Q: What is the target, and where is its site?

A: It is bS16, a protein of the bacterial small ribosomal subunit, from the Terrabacteria group. The site spans a helix, strand residues and neighbouring loops. All structures and binding effects here are computed, not measured.

Q: The target sequence is: MAVKIRLKRMGAKKKPFYRIVVADSRSPRDGRFIETIGTYNPVAEPAEIKIDEELALKWLQNGAKPSDTRSLLSKQGLLEKFHNLKYGK

The starting binder, an antibody Fv, is: VH: QVQLVQSGAEVKKPGASVKVSCKASGYTSDFTRMNWMRQAPGQGLEWMGWILPDVGVTTYADKFQGRVTFTLDTSISTAYMELSRLRSDDTAVYYCAREISDKITGALAKWGQGTLVTVSS VL: DVVMTQSPLSLPVTLGQPASISCRSSQSLLNSNGNNYLHWYLQKPGQSPQLLIYLASNRGWGVPDRFSGSGSGTDFTLKISRVEAEDVGVYYCMQTFQGPRTFGQGTKLEIK

This is the structural model for those sequences.
Amino acid sequence: MAVKIRLKRMGAKKKPFYRIVVADSRSPRDGRFIETIGTYNPVAEPAEIKIDEELALKWLQNGAKPSDTRSLLSKQGLLEKFHNLKYGK
Amino acid sequence: QVQLVQSGAEVKKPGASVKVSCKASGYTSDFTRMNWMRQAPGQGLEWMGWILPDVGVTTYADKFQGRVTFTLDTSISTAYMELSRLRSDDTAVYYCAREISDKITGALAKWGQGTLVTVSS
Amino acid sequence: DVVMTQSPLSLPVTLGQPASISCRSSQSLLNSNGNNYLHWYLQKPGQSPQLLIYLASNRGWGVPDRFSGSGSGTDFTLKISRVEAEDVGVYYCMQTFQGPRTFGQGTKLEIK
């Protein structure tokens, strides 16, 4: 089963708020998902990204692919941590 | 490498509006905010707000709320700042700037060349 | 609004000598994530500002190592270990901890 790490839009039109979710790659963007691993609030100052790092790394190691979340995960250093776990210390 | 090219200088009368463009060559969507600042002649920098192009979210400094609008035309990778009801004290160089893309910091890594807007009666 | 106060506002320096610029904020810029949301820019004569330091102490891309930033909370310092002719311009600190984002008044560095 191919899974993706995606943004799921919540909140009002002028106050966007996102969950960072793991979903089956065949699911609609705003449809069913397997698990929430974090949140993203783009209007906060500083911008808020809250990620369960242990859970995110578990899903990355299990083959979950970031889609629209790749840049956000990279900004948090999680892709570097995943790379280090996969290919070295 | 993103380069930001702004529209040319403008001369406006009080009460008019101005729309400054900022074209981002080499842009890719990566959740990086575009900020707008201005600098009156011989004065310091003043933040006006930002737009997050990926989702179109805007934030305006309270001083400009109700007079400024940020928009984006994704088809040509161009951000716009429109300031209405111009006054003589709106005379300034207006800058667009993109934040650092590798971390969410608010630090302004890339600046446009600036657009002089002169408001005179 | 967070008020950013720079000192000195004018800084004449002899070529090759060190320079130091202070920036004080009206409230702490230290986030619970350990970062200070304070950045430094240089605006050379006739040019757009350019990033020098972000998050208090990190040099921007291509910035010479003679520039360094330090401080935490409300007090921050930009240091130039040996001033060169190309360092002439106005230096600004900026906070991005709380909206509206605000700049210091600027420090004009000149070679005397």

How are residues labelled?

A: HC and LC mark the binder's heavy and light chains. Numbering runs sequentially along each chain.

Q: Could HC D102E with HC I104F cost the binder some of its grip?

A: No, the predicted grip stays about as before, and the start remains the incumbent. HC F104 keeps isoleucine's contacts with target I49 and K75 and adds Y40, A47 and L72, while HC 102 stays peripheral. HC T32 loses its hydrogen bond to target K75, perhaps offsetting the extra packing.

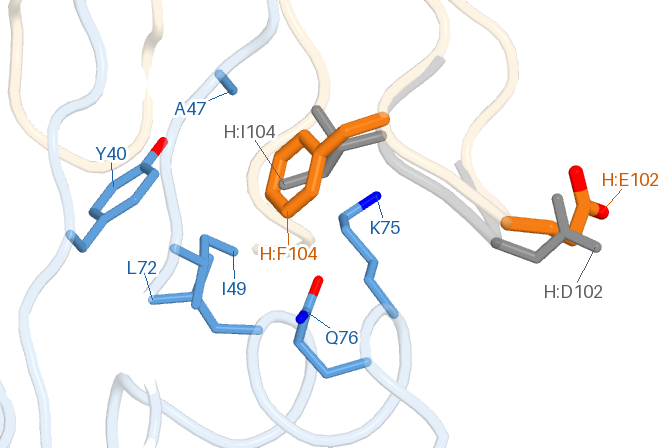
HC I104F and D102E near target Y40, I49 and K75, with old side chains gray, new ones orange and target residues blue. The close-ups each come from a single predicted structure, whose polar contacts are dashed; only those that persist from model to model count as bonds in the text.

Q: How's binding affected by HC R33F?

A: Very negatively, in the prediction. The arginine only brushes target P42, A44, E45 and A47, yet the mutant cannot be placed reliably. A rigid, uncharged ring may suit this acidic loop poorly.

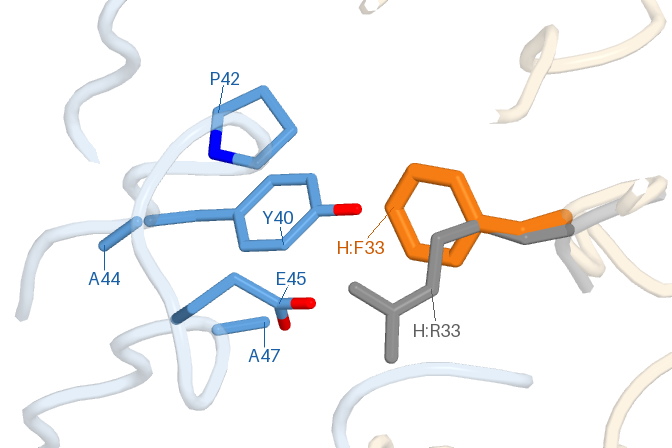
HC R33F overlaid on the earlier pose, beside target P42 and E45.

Q: Could HC F31R give the binder a tighter hold?

A: No, a far looser hold is predicted, with no dependable pose. HC F31 nestles against target L7, Y40 and L72, a hydrophobic patch where burying a charge is probably costly.

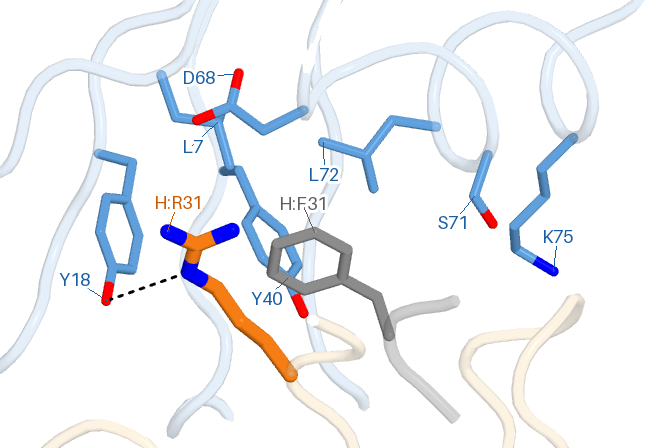
HC F31R among target L7, Y40 and L72.

Q: Could HC S101T with HC I104P weaken the grip?

A: Yes, the modelled grip loosens sharply, leaving the pose uncertain. In the incumbent, HC S101 makes a backbone hydrogen bond to target K75, and HC I104 rests against target I49 and K75. Proline might distort this CDR-H3 loop, but either change could be responsible.

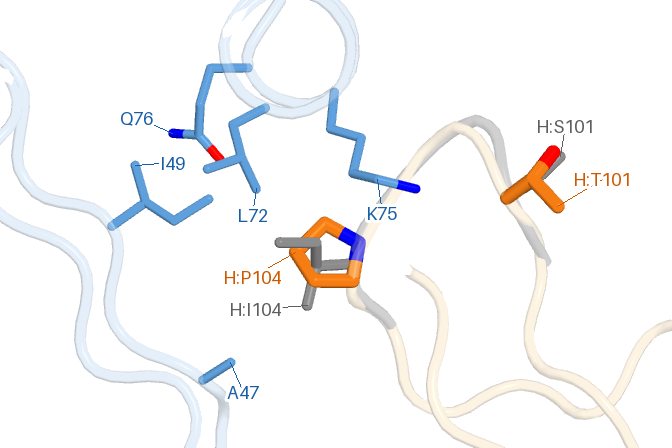
HC S101T and I104P overlaid on the earlier pose, near target I49 and K75.

Q: How's binding affected by HC D102W?

A: Positively, by prediction, and this mutant becomes the incumbent. Aspartate and tryptophan both merely graze target S74 and K75, so the contacts don't explain the gain.

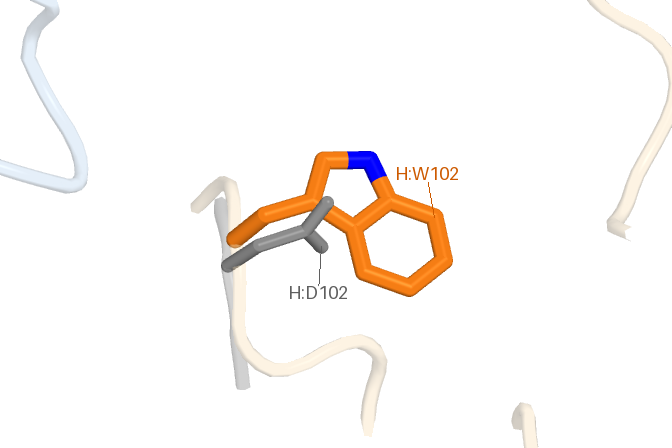
HC D102W, with no target residue close enough to draw.

Q: Could HC F31V tighten the hold?

A: No, the computed hold is far looser, and no clear pose emerges. Valine is hydrophobic, but probably too short to reach across target L7, Y40 and L72 as the ring does.

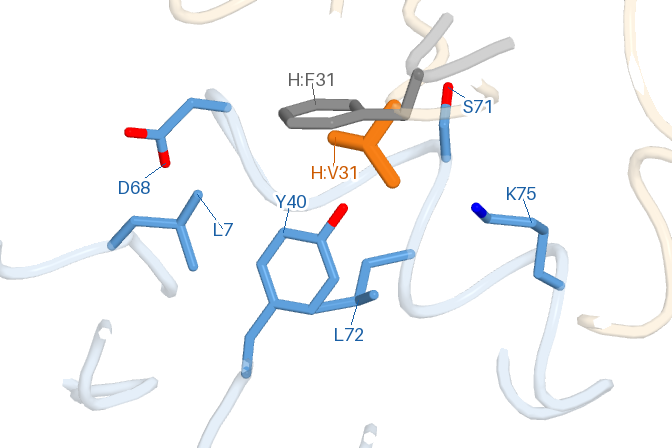
HC F31V facing target L7, Y40 and L72.

Q: Could LC Y37I with LC G99D cost some grip?

A: Yes, much of the predicted grip goes, along with any reliable pose. LC Y37 lies against target P46, and LC G99 skims target E45. Losing the ring against proline could hurt, as could placing an acid beside glutamate.

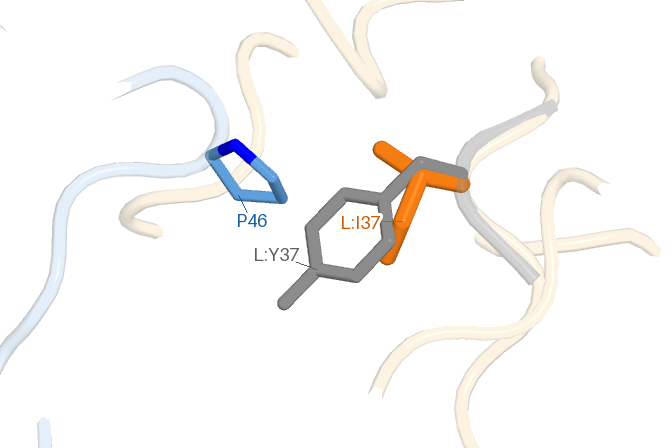
LC Y37I overlaid on the earlier pose, beside target P46.

Q: What does HC F31Y do to binding?

A: It greatly weakens predicted binding, and the placement becomes uncertain. Tyrosine adds only a hydroxyl, so together with arginine and valine it suggests that target L7, Y40 and L72 select for both size and nonpolar character.

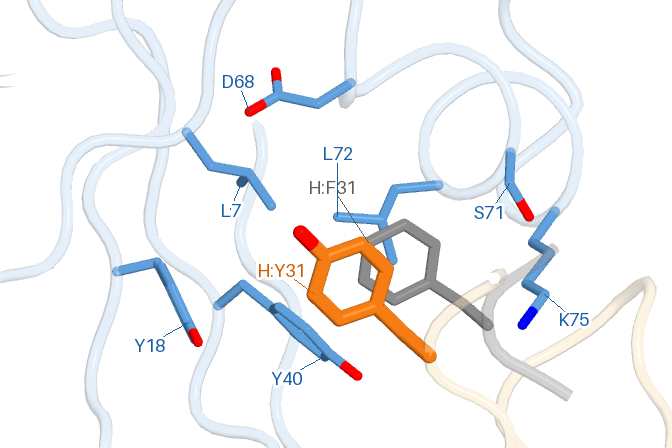
HC F31Y beside target L7, Y40 and L72.

Q: Could HC V55L with LC F97N give a tighter hold?

A: Yes, a tighter hold is expected, and both changes join the incumbent. HC L55 keeps valine's contact with target Y18 but leaves P42, while LC N97 gives up the ring's packing against target P46. Meanwhile HC W50 gains target P42 and V43, and LC N31 picks up P46. HC R33 loses a salt bridge to target E45, and HC V57 loses target V43. The rearranged packing may fit better, but neither change earns the credit alone.

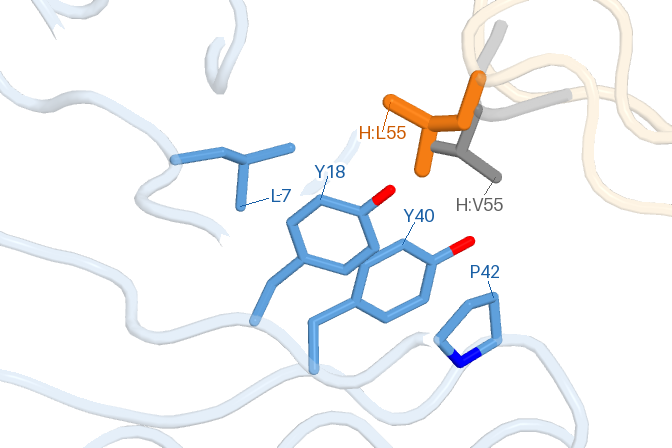
HC V55L near target Y18 and P42.

Q: Could HC R33K with HC I104F loosen the grip?

A: Yes, the predicted grip loosens. Lysine keeps arginine's hydrogen bond to the backbone of target P42 and adds packing there. HC F104 gains target Y40 and L72 but loses K75, possibly a poor trade, though this pair cannot assign blame.

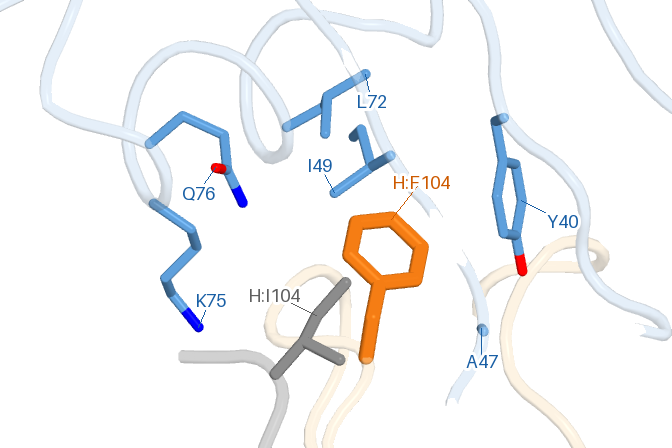
HC I104F among target Y40, I49, L72 and K75.

Q: How's binding affected by HC I104Y?

A: Negatively, as modelled. Tyrosine retains target A47, I49 and K75 and adds L72. HC F31 gains contacts and HC R33 regains its salt bridge, but HC D30 loses its backbone hydrogen bond to target S71. The larger ring may shift how the binder sits on the helix.

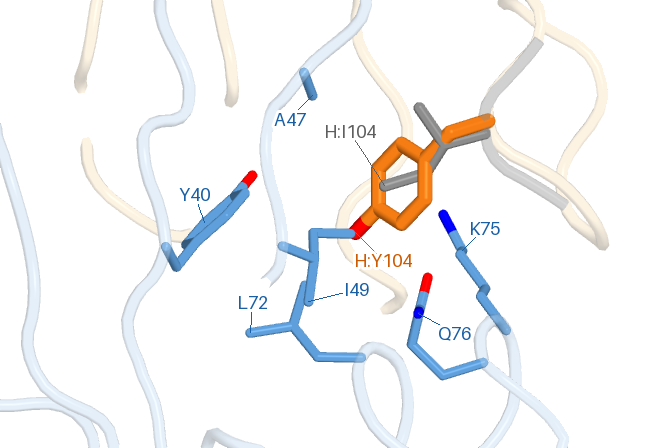
HC I104Y near target A47, I49, L72 and K75.

Q: Could HC D30F with HC L55I strengthen the hold?

A: No, the predicted hold is much looser. HC 30 keeps its backbone hydrogen bond to target S71 but loses the one to K75, although HC F31 gains such a bond. HC I55 still meets target Y18. Removing an acid near lysine may matter, as may isoleucine's different branching.

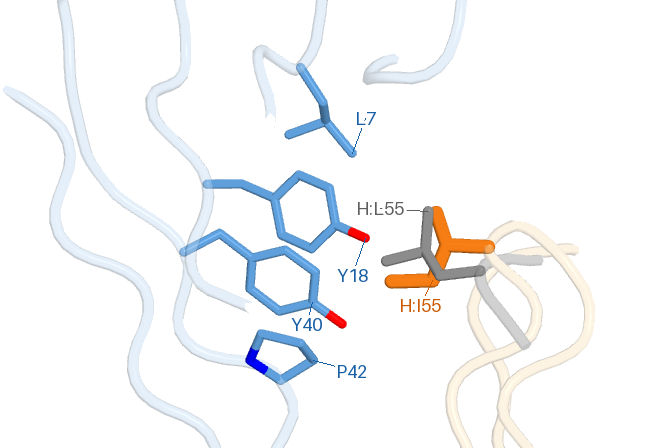
HC L55I beside target Y18 and Y40.

Q: Could HC R33P with LC Y37W cost the binder grip?

A: Yes, the computed grip loosens greatly. Proline loses the hydrogen bond to the backbone of target P42, and LC R101 stops packing against target E45. LC W37 still touches target P46, making proline the likelier cause, though that is not isolated.

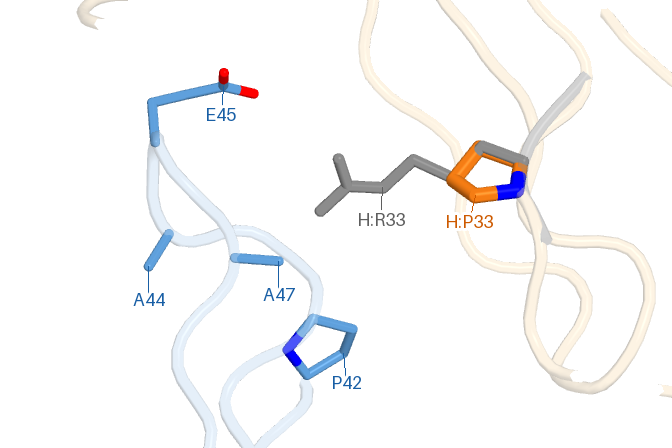
HC R33P near target P42 and E45.

Q: How does binding respond to HC R33K alone?

A: Positively, in the prediction, making this the incumbent. Both residues hydrogen-bond to the backbone of target P42, so the contacts leave the gain unexplained. The result suggests that HC I104F is the liability when paired with this change.

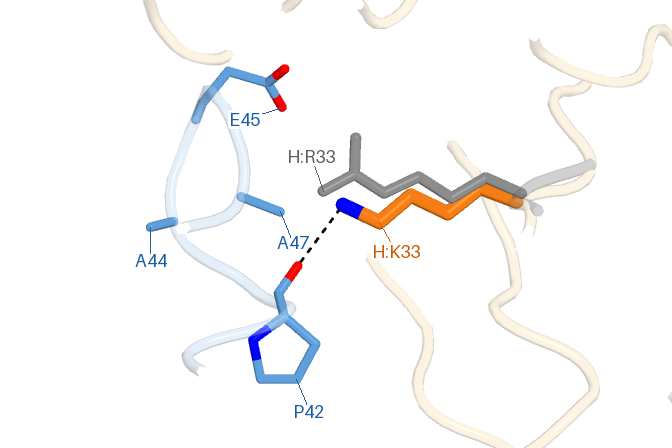
HC R33K beside target P42, A44 and E45.

Q: Could HC K33M with HC I104V give a tighter hold?

A: No, the expected hold is looser. Methionine's side chain cannot donate the hydrogen bond to target P42, and the shorter valine keeps target A47 but loses I49 and K75. Either loss could account for it.

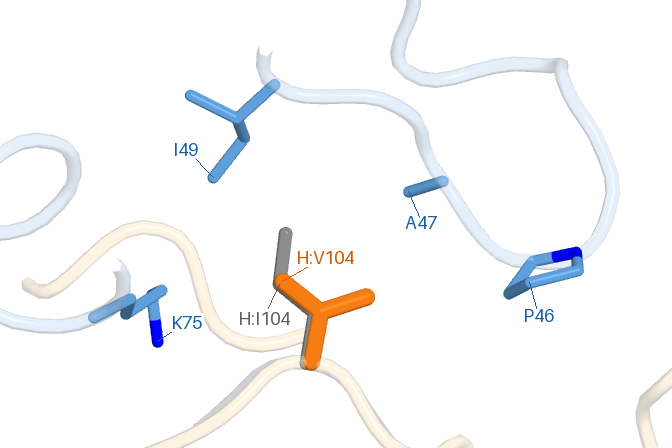
HC I104V facing target A47, I49 and K75.

Q: Could HC L52G cost some grip?

A: Yes, the modelled grip loosens severely. Leucine leans on target Y40, whereas glycine makes no lasting contact. HC D30 also loses its backbone hydrogen bonds to target S71 and K75, suggesting that the leucine helps seat CDR-H1.

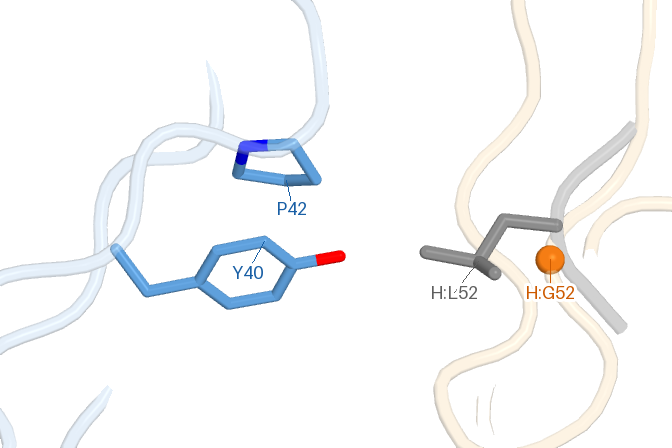
HC L52G near target Y40 and P42.

Q: Which mutant is best overall?

A: The one combining HC R33K, V55L and D102W with LC F97N. It is predicted to bind far better than the start, with a confidently modelled interface.

Its sequence is: VH: QVQLVQSGAEVKKPGASVKVSCKASGYTSDFTKMNWMRQAPGQGLEWMGWILPDLGVTTYADKFQGRVTFTLDTSISTAYMELSRLRSDDTAVYYCAREISWKITGALAKWGQGTLVTVSS VL: DVVMTQSPLSLPVTLGQPASISCRSSQSLLNSNGNNYLHWYLQKPGQSPQLLIYLASNRGWGVPDRFSGSGSGTDFTLKISRVEAEDVGVYYCMQTNQGPRTFGQGTKLEIK

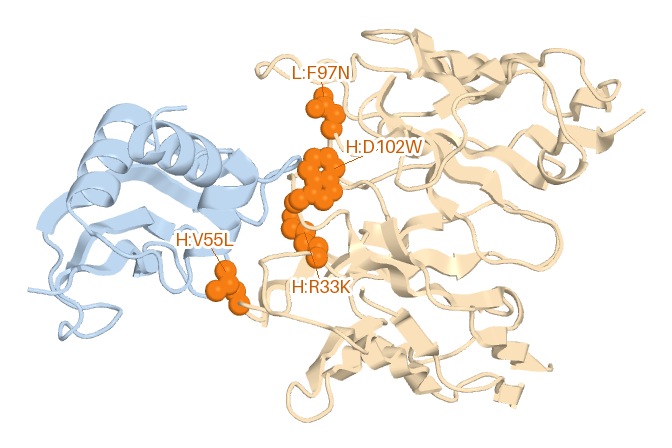
The final complex, with the target pale blue, the binder pale orange and side chains that differ from the start as orange spheres.

Q: What does this target want from a binder?

A: The predictions favor a closely fitted hydrophobic centre: phenylalanine at HC 31 against target L7, Y40 and L72, leucine at HC 52 against target Y40, and isoleucine at HC 104 against target A47, I49 and K75. Alongside, HC D30, T32 and S101 hydrogen-bond to target K75, while HC L55 and V57 cover target Y18 and P16.

At the target's acidic loop, they favor a hydrogen-bond donor at HC 33, preferably lysine, for the backbone of target P42. HC W50 covers target P42 and V43, LC N31 and Y37 meet target P46, and LC R101 forms a salt bridge with target E45. Tryptophan is preferred over aspartate at HC 102, for unclear reasons.

They argue against a charged, smaller or hydroxyl-bearing residue at HC 31, a nonpolar one at HC 33, and glycine at HC 52. Aromatic rings at HC 104 touch more of the target, yet no mutant carrying one improves predicted binding.